A tryptophan in a loop is the most distinctive residue of this site, a broad aromatic surface with charged arginines and a glutamate nearby. It belongs to a SnoaL-like protein from Streptomyces, and the binder is an antibody Fv with a heavy chain (HC) and a light chain (LC). The structures and every statement about binding here are computed, not measured.

Target sequence: MSTPVLPAAVRTFVEATNRGDSDAFAAAFTEDAYLNDWGREFHGRDGVRAWDRTDNIGVQAHFEPRSVEPGPDADSYVVTLTVTGNGYNGTGPMTFHLRDGLIASLRISG

Starting binder, HC then LC: VH: EVQLQQSGADLVKPGASVKLSCTASGFNYSIKLMHWVKQRPEQGLEWIGRIDWVLDGTKYDPKFQGKATITTDTSSNTAYLQLSSLTSEDTAVYYCASLVRNETQPKDYWGQGTSVTVSS VL: DIQMTQSPASLSASVGETVTITCRASGNIIGLLAWYQQKQGKSPQLLVYSSKKLADGVPSRFSGSGSGTQYSLKINSLQPEDFGSYYCQHFGDSPLTFGGGTKLEIK

Structure prediction before any mutation:
Amino acid sequence: MSTPVLPAAVRTFVEATNRGDSDAFAAAFTEDAYLNDWGREFHGRDGVRAWDRTDNIGVQAHFEPRSVEPGPDADSYVVTLTVTGNGYNGTGPMTFHLRDGLIASLRISG
Amino acid sequence: EVQLQQSGADLVKPGASVKLSCTASGFNYSIKLMHWVKQRPEQGLEWIGRIDWVLDGTKYDPKFQGKATITTDTSSNTAYLQLSSLTSEDTAVYYCASLVRNETQPKDYWGQGTSVTVSS
Amino acid sequence: DIQMTQSPASLSASVGETVTITCRASGNIIGLLAWYQQKQGKSPQLLVYSSKKLADGVPSRFSGSGSGTQYSLKINSLQPEDFGSYYCQHFGDSPLTFGGGTKLEIK
């Protein structure tokens, strides 16, 4: 199997990261989004941009989607991604919860 | 290897404040948060709060709001826990810990603990 | 805020026995639970993270299980070095509360 089919907001998340487009990246999230990265907690698009600068595009992250599975709640998805770059390198799950076609929350916790 | 070295034991009077330190050594990308944990005898472990080394953001358990203040000095790789208005309930061992883990290095790091004794 | 209820509070067992310690969360923590061992006079050490994954260097006789609100730590073939205290902690959203602990005494 090649590339899994991603929900549109998750595809934007992946593609914006891979091309280094921080504005498109942040726009994939709701205004009141929540991001939790192994206990680091970020709120709103400002929080998402802070995470992007320190842990994502700012460290040249690149994502390769491996699989998509339904998450624990309605409108949630567990996407397994291979991450490479100048920060974290590895393969693991990210859990997305969508609202109105945008990412309302993202949890990275393995 | 990451190591966390804590300041020495303190004997303090009620009503005073104390500032504990925790110095990290060893360079490690995954050290993003510093947590503080309280342990009174026979009452187990209590999470006090944590600070983000990079963004200086703090989170506290509501029980410690106003009691505990967590700060850092990034030039010395040192985190601090300040406890104010000390009472006998603050007599405990205080640990600093790095609980940030990733799939390639699934390991935590803990300081050796600092004993604080509050007595008249 | 999530509260963790850990049981039993204390436990005595002989070398070679299998023991199980449980934690119940007051709400769904989606597997975001860690188990720690603390030997007397020492700092805690991680045993299990994400409910089931063994931390680096932890013997395979330790295993974690559970989902939702119910989690367990199992120690197979108990060894003398396993006595001490055990704590669960959820590590989802702050505050990252601990269970009350279990003191394991070897007969």

Residues are numbered sequentially along each chain. The tryptophan is W38 of the target, and in the starting design LC Y49 and LC F91 lie against it. Around it, HC K32 pairs with target D55, HC D52 with target R40, HC R50 with target E41, and LC D93 with target R107. Each change below is made to the working design, the best so far, which at first is the starting one.

What does L to K at LC position 32 do to affinity for the target?

It is predicted to lower it, by a large margin, so the working design stays as it is. L32 sits in the first LC loop and rests against target R107. With K there, the model finds no placement it trusts, so no new contacts can be read. A likely reason is charge: lysine and arginine are both positive, and leucine's nonpolar contact is given up.

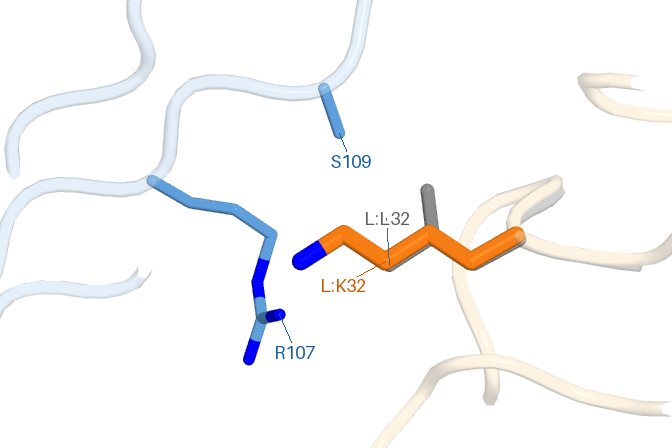
LC L32K, with the old side chain in gray, the new one in orange and target residues R107 and S109 in blue, laid onto the earlier design's pose. These views use one predicted model apiece and draw its polar contacts as dashes; a bond that most other predictions lack is treated as absent in the text.

Does the variant with D to R at LC position 93 gain or lose affinity compared with the working design?

It is predicted to lose a great deal, and the change is dropped. D93, in the third LC loop, forms a salt bridge with target R107 and hydrogen bonds with target Y34 and N36, although target E41 is a like charge close by. The variant has no dependable pose. Arginine reverses the charge, which probably turns the attraction to R107 into repulsion.

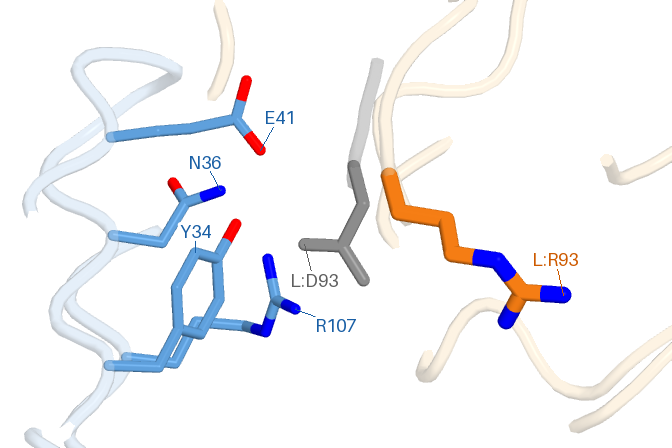
LC D93R laid onto the earlier pose, with target residues Y34, N36, E41 and R107.

Would you expect Q to E at HC position 105 to help this binder engage the target?

Yes, it is predicted to help, and E105 joins the working design. The position is in the third HC loop, but neither the glutamine nor the glutamate keeps a lasting contact with the target. The change adds a negative charge, yet the contacts do not show why that should matter.

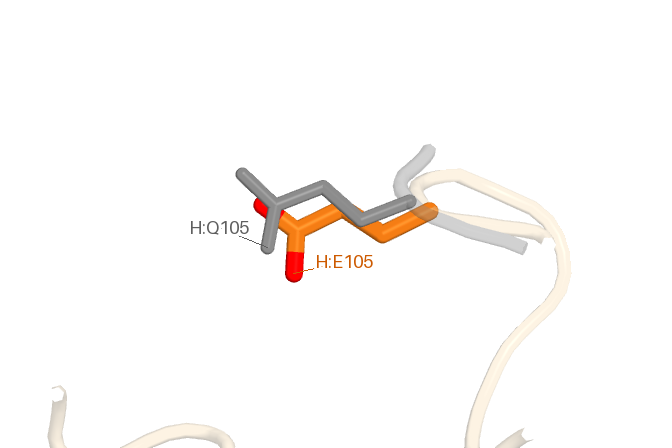
HC Q105E, with no target residue close enough to be drawn.

The variant with G to Y at LC position 92 is a better binder than the working design: agree or disagree?

Disagree; it is predicted to bind worse, and glycine stays. G92 sits beside D93 and makes a backbone hydrogen bond to target N36. Tyrosine keeps that bond, adds another from its backbone to target R107 and lies against that arginine, while HC K59 gains a salt bridge with target E41. The extra contacts do not explain the loss; the bulk of tyrosine where there was no side chain may carry a cost they do not show.

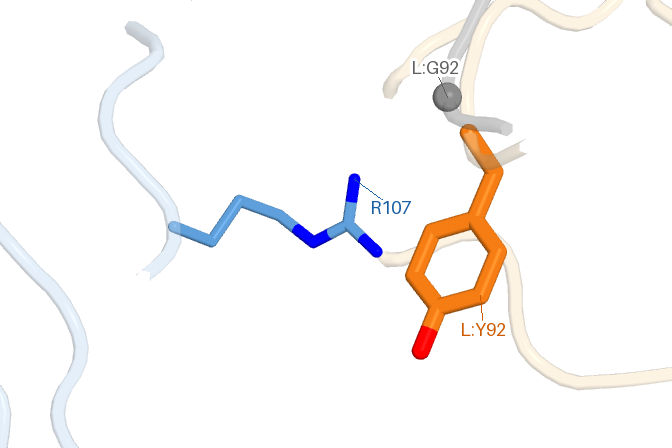
LC G92Y, with target residue R107.

Now that E105 is in place, what does L to K at LC position 32 do to affinity?

It is still predicted to lower it greatly, and L32 is kept. The leucine again rests against target R107, and the lysine variant again yields no pose worth reading. The inference is unchanged: a positive side chain is a poor neighbor for an arginine.

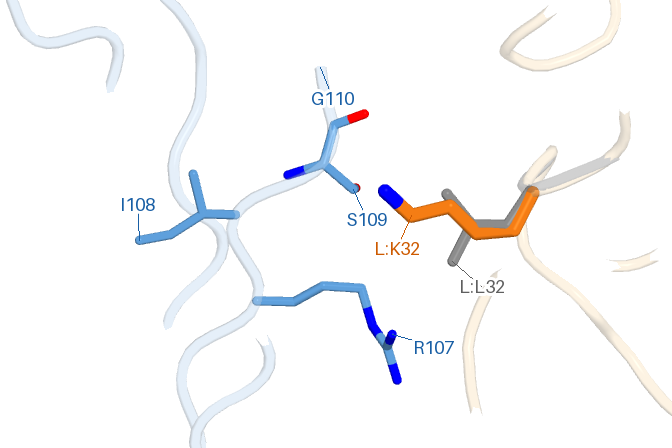
LC L32K laid onto the earlier pose, with target residues R107, I108, S109 and G110.

Does the variant with both Y to L at HC position 29 and S to W at LC position 50 gain or lose affinity?

It is predicted to lose heavily, and neither change is kept. Y29, in the first HC loop, has no lasting target contact in the working design. S50, in the second LC loop, only grazes target W38, S109 and G110. No trustworthy pose emerges for the pair. Tryptophan is far larger than serine and may not fit, but the two changes came together, so the blame cannot be assigned.

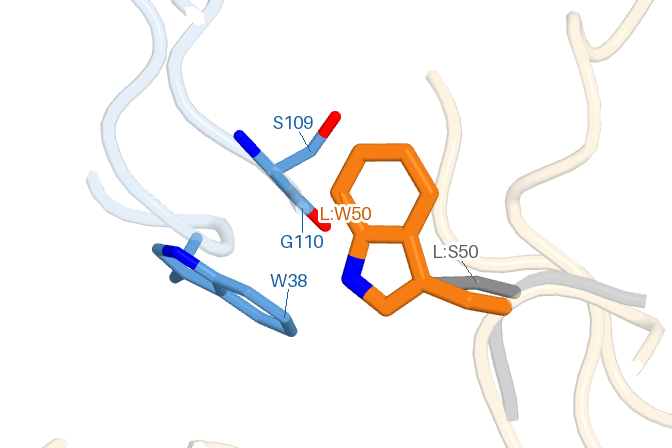
LC S50W laid onto the earlier pose, with target residues W38, S109 and G110.

Would you expect D to N at HC position 52, together with R to Y at HC position 101, to help the binder engage the target?

No, the pair is predicted to hinder engagement severely, and the working design is unchanged. D52, in the second HC loop, forms a salt bridge with target R40, while R101, in the third, has only a slight contact with target W38. The variant's pose is unreliable. Asparagine has no charge to offer R40, which may account for part of the loss, but the effect of Y101 cannot be separated from it.

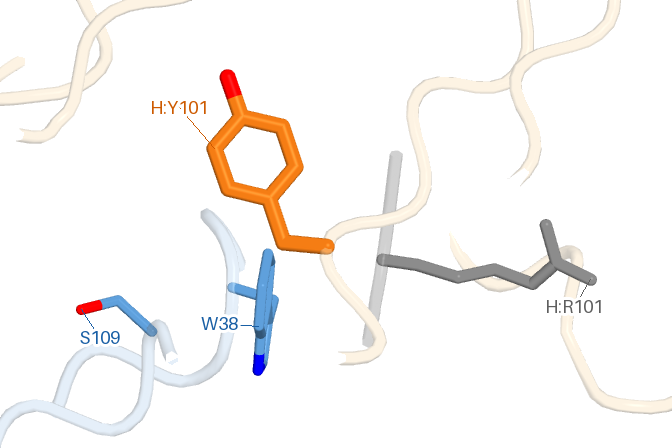
HC R101Y laid onto the earlier pose, with target residues W38 and S109.

A variant with L to E at HC position 33 and T to V at HC position 104 is a better binder than the working design: agree or disagree?

Disagree; it is predicted to bind far worse, and both changes are dropped. L33, in the first HC loop, lies against target G39 and R40, and T104, in the third, against target Y88. Glutamate might seem suited to R40, being of opposite charge, yet the model cannot settle on a binding pose. Perhaps burying a charge here costs more than it returns, though V104 may share the blame.

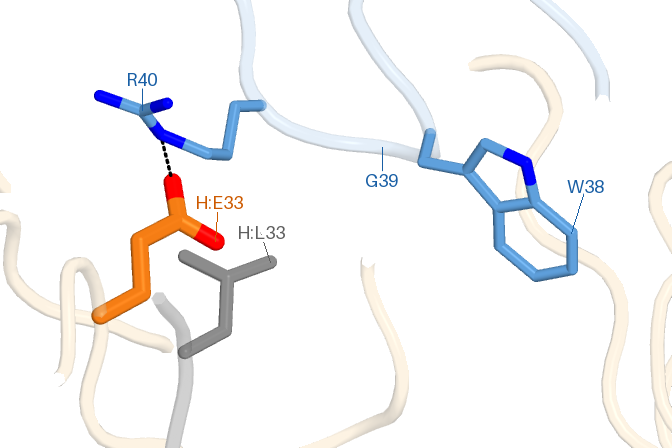
HC L33E, with target residues W38, G39 and R40.

What does D to R at LC position 93 do to affinity with E105 present?

It is predicted to lower it sharply once more, so D93 remains. The aspartate still has its salt bridge with target R107 and its hydrogen bonds with target Y34 and N36. The arginine variant again gives no convincing pose, consistent with a positive charge being unwelcome next to R107.

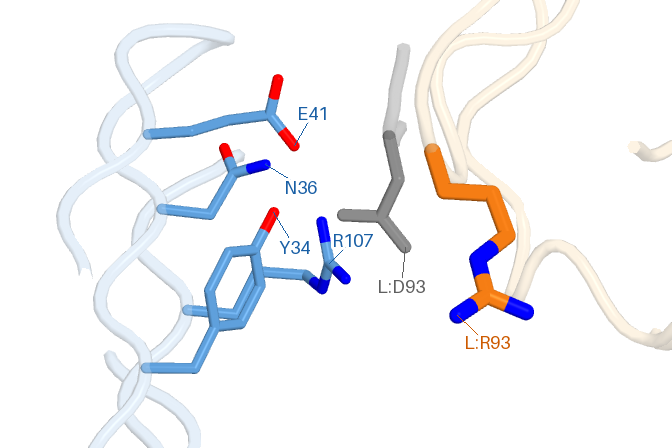
LC D93R laid onto the earlier pose, with target residues Y34, N36, E41 and R107.

Does the variant with T to M at HC position 104 and S to N at LC position 94 gain or lose affinity?

It is predicted to lose a large amount, and the working design carries on without either change. T104 rests against target Y88, and S94, in the third LC loop, hydrogen-bonds with target E41. Their replacements cannot be placed with confidence. Both new side chains are larger, which may crowd the contact, but the pair does not reveal which one matters.

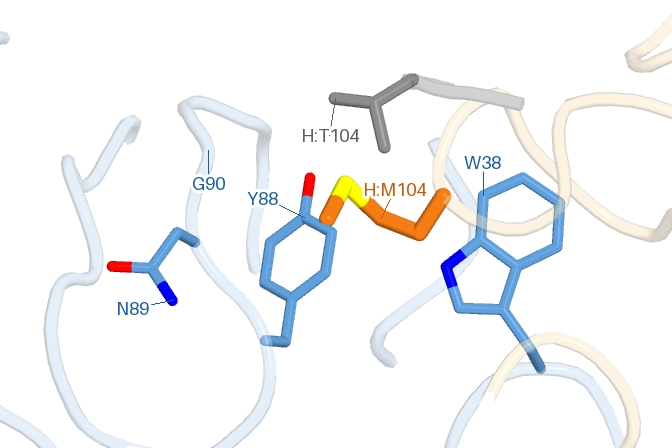
HC T104M laid onto the earlier pose, with target residues W38, Y88, N89 and G90.

Would you expect L to R at HC position 33, along with R to I at HC position 50, to help?

No, the pair is predicted to hinder engagement badly, and neither is carried forward. L33 lies against target G39 and R40. R50, in the second HC loop, forms a salt bridge with target E41 and hydrogen-bonds to the backbone of G39. The variant has no reliable pose. Arginine at 33 would bring a like charge toward R40, and isoleucine at 50 cannot pair with E41; either could contribute.

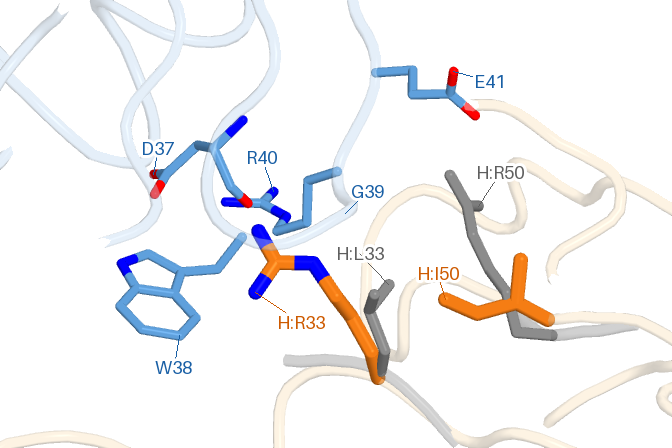
HC L33R and R50I laid onto the earlier pose, with target residues D37, W38, G39, R40 and E41.

A variant with Y to V at HC position 29 and E to W at HC position 103 is a better binder than the working design: agree or disagree?

Agree, it is predicted to bind better, and both changes enter the working design. Position 29 has no lasting target contact before or after. At 103, in the third HC loop, E lies against target W38 and G110, whereas W reaches W38, V83, Y88, G90, T91, G92, P93, M94 and I108. Its backbone hydrogen-bonds to Y88 and its side chain to the backbone of S109, though LC Y49 loses its contact with W38. A large aromatic plausibly suits this mostly nonpolar surface, but the pair alone cannot prove that W103 earns the gain.

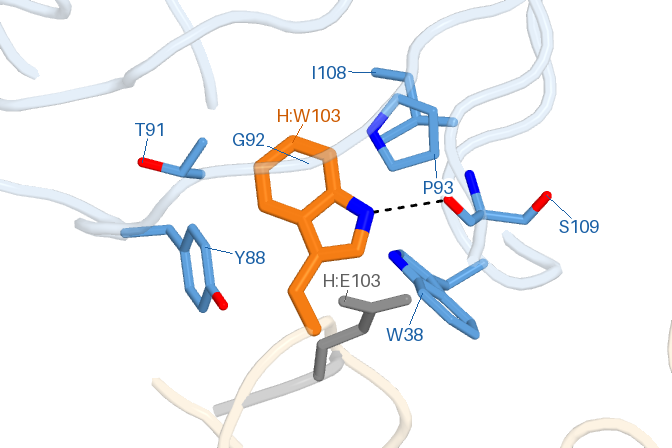
HC E103W, with target residues W38, Y88, T91, G92, P93, I108 and S109.

With V29 and W103 now aboard, what does L to K at LC position 32 do to affinity?

It is predicted to lower it by a wide margin, and the leucine stays. This time the lysine can be placed: it lies against target S109 with its like charge close to R107. HC R50 gains a salt bridge with target E41, but HC L55 loses T54 and LC I30 loses R107. Repulsion from R107 remains the simplest inference.

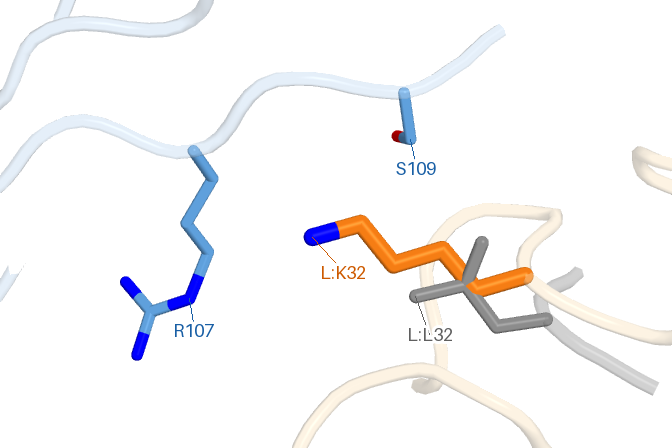
LC L32K, with target residues R107 and S109.

Does the variant with G to A at LC position 92 gain or lose affinity?

It is predicted to lose a great deal, so G92 stays. Alanine's backbone still bonds to target N36 and also to R107, and LC Y49 and F91 pick up contacts with W38 and N36. Against that, HC N102 loses its contact with Y88, HC W103 its backbone bond to Y88, and LC D93 its bond to N36. Even one small added side chain may disturb the neighbors, though this mixed ledger does not settle it.

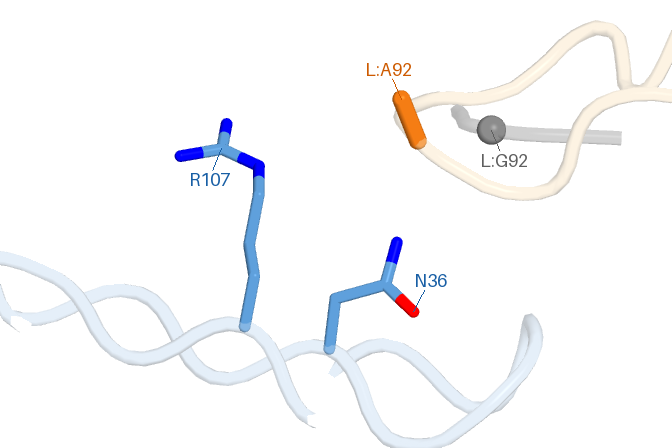
LC G92A, with target residues N36 and R107.

Would you expect N to L at HC position 102 to help the binder engage the target?

No, it is predicted to hinder engagement strongly, and N102 is retained. The asparagine, next to W103, lies against target Y88; leucine makes only a glancing contact there. The two are similar in size, so the loss of polarity may matter, but the contacts do not say how.

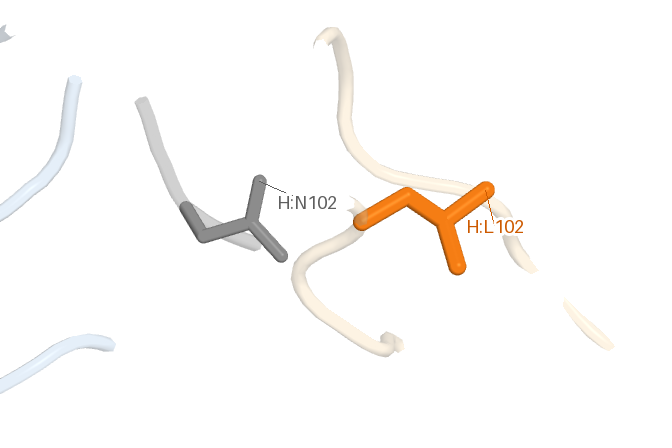
HC N102L, with the old binder laid onto the new pose and no target residue close enough to be drawn.

The variant with L to Y at HC position 33 is a better binder than the working design: agree or disagree?

Disagree; it is predicted to bind much worse, and the leucine holds its place. L33 rests against target R40, and the tyrosine variant has no pose to rely on. This time the change is made alone. Tyrosine is larger and more polar than leucine, so a poor fit is a reasonable guess.

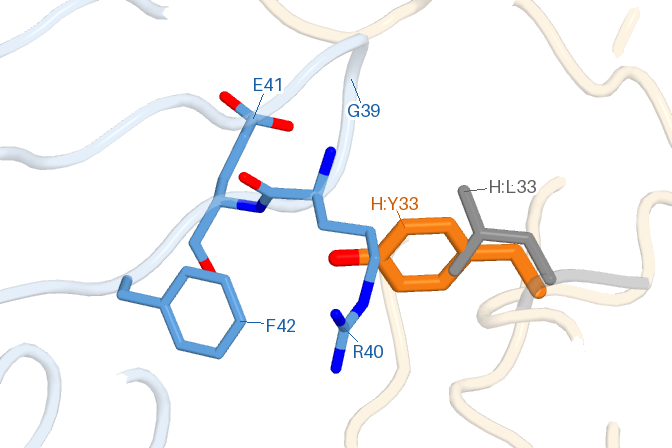
HC L33Y laid onto the earlier pose, with target residues G39, R40, E41 and F42.

What do I to N at LC position 30 and L to K at LC position 32, made together, do to affinity?

They are predicted to lower it drastically, and both are dropped. I30 and L32 both rest against target R107. N30 has no lasting contact, and K32 only brushes S109 and G110. Contacts from HC L55 to T54, HC K59 to E41 and the LC G92 backbone to N36 also vanish. K32 is harmful on its own, so what N30 adds is unknown.

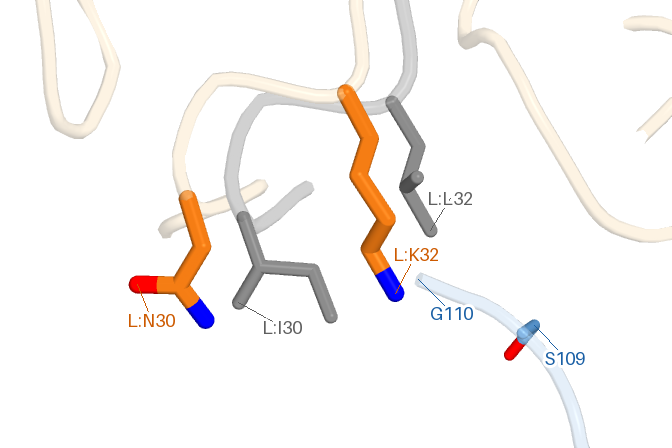
LC L32K and I30N, with the old binder laid onto the new pose and target residues S109 and G110.

Does the variant with W to Y at HC position 103 gain or lose affinity?

It is predicted to lose a great deal, and W103 stays. Tyrosine still lies against target W38, Y88, G92, P93 and S109, and its side chain bonds to the backbone of P93. It no longer reaches V83, G90, T91, M94 or I108, and HC N102 loses Y88. The smaller aromatic probably covers too little of the surface.

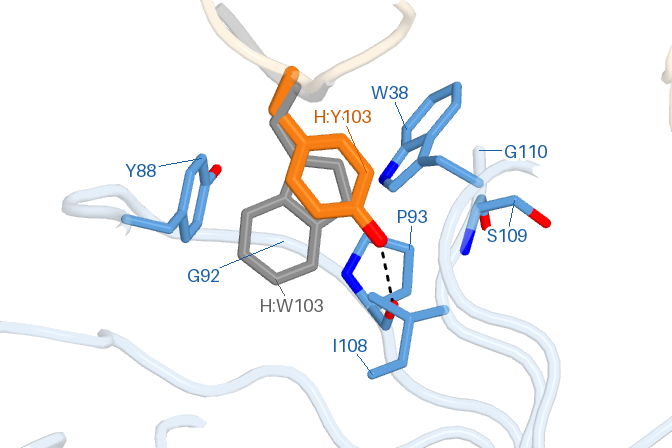
HC W103Y, with target residues W38, Y88, G92, P93, I108, S109 and G110.

Which design is the best overall?

It is the starting binder with three HC changes: Y to V at position 29, E to W at 103 and Q to E at 105. It is predicted to bind far better than the start, with moderate confidence in its modelled interface.

Best design, HC then LC: VH: EVQLQQSGADLVKPGASVKLSCTASGFNVSIKLMHWVKQRPEQGLEWIGRIDWVLDGTKYDPKFQGKATITTDTSSNTAYLQLSSLTSEDTAVYYCASLVRNWTEPKDYWGQGTSVTVSS VL: DIQMTQSPASLSASVGETVTITCRASGNIIGLLAWYQQKQGKSPQLLVYSSKKLADGVPSRFSGSGSGTQYSLKINSLQPEDFGSYYCQHFGDSPLTFGGGTKLEIK

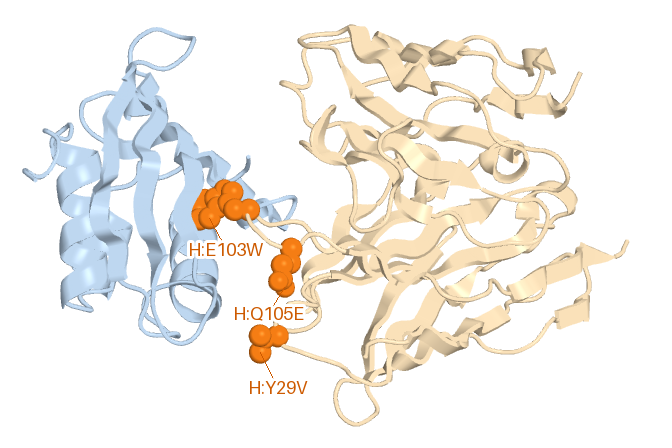
The whole final complex, with the target in pale blue, the binder in pale orange and the side chains that differ from the start as orange spheres.

What, then, does this target want from a binder?

The predictions favor a large aromatic at HC 103, lying across W38, Y88 and the strand residues nearby. Tryptophan is clearly preferred to tyrosine there, while its advantage over glutamate was seen only alongside V29. Beside it, N102 is favored over leucine.

Near R107, they favor a nonpolar side chain at LC 32 and an acidic one at LC 93, and they warn against lysine or arginine at those positions. Between these contacts and N36, glycine is preferred at LC 92; both alanine and tyrosine cost affinity, even with the backbone bond to N36 intact.

Against R40, leucine is favored at HC 33. Tyrosine fails there alone, and glutamate and arginine fail in company. Keeping D52 opposite R40, R50 opposite E41, and T104 and S94 as they are is the cautious choice, but those positions changed only in pairs, so their individual worth is unproven. The same doubt covers LC I30 and S50.

E105 is favored without a contact to explain it. HC K32, L55 and K59 and LC F91 also touch the target in the best design, but none was varied, so their importance remains an open question.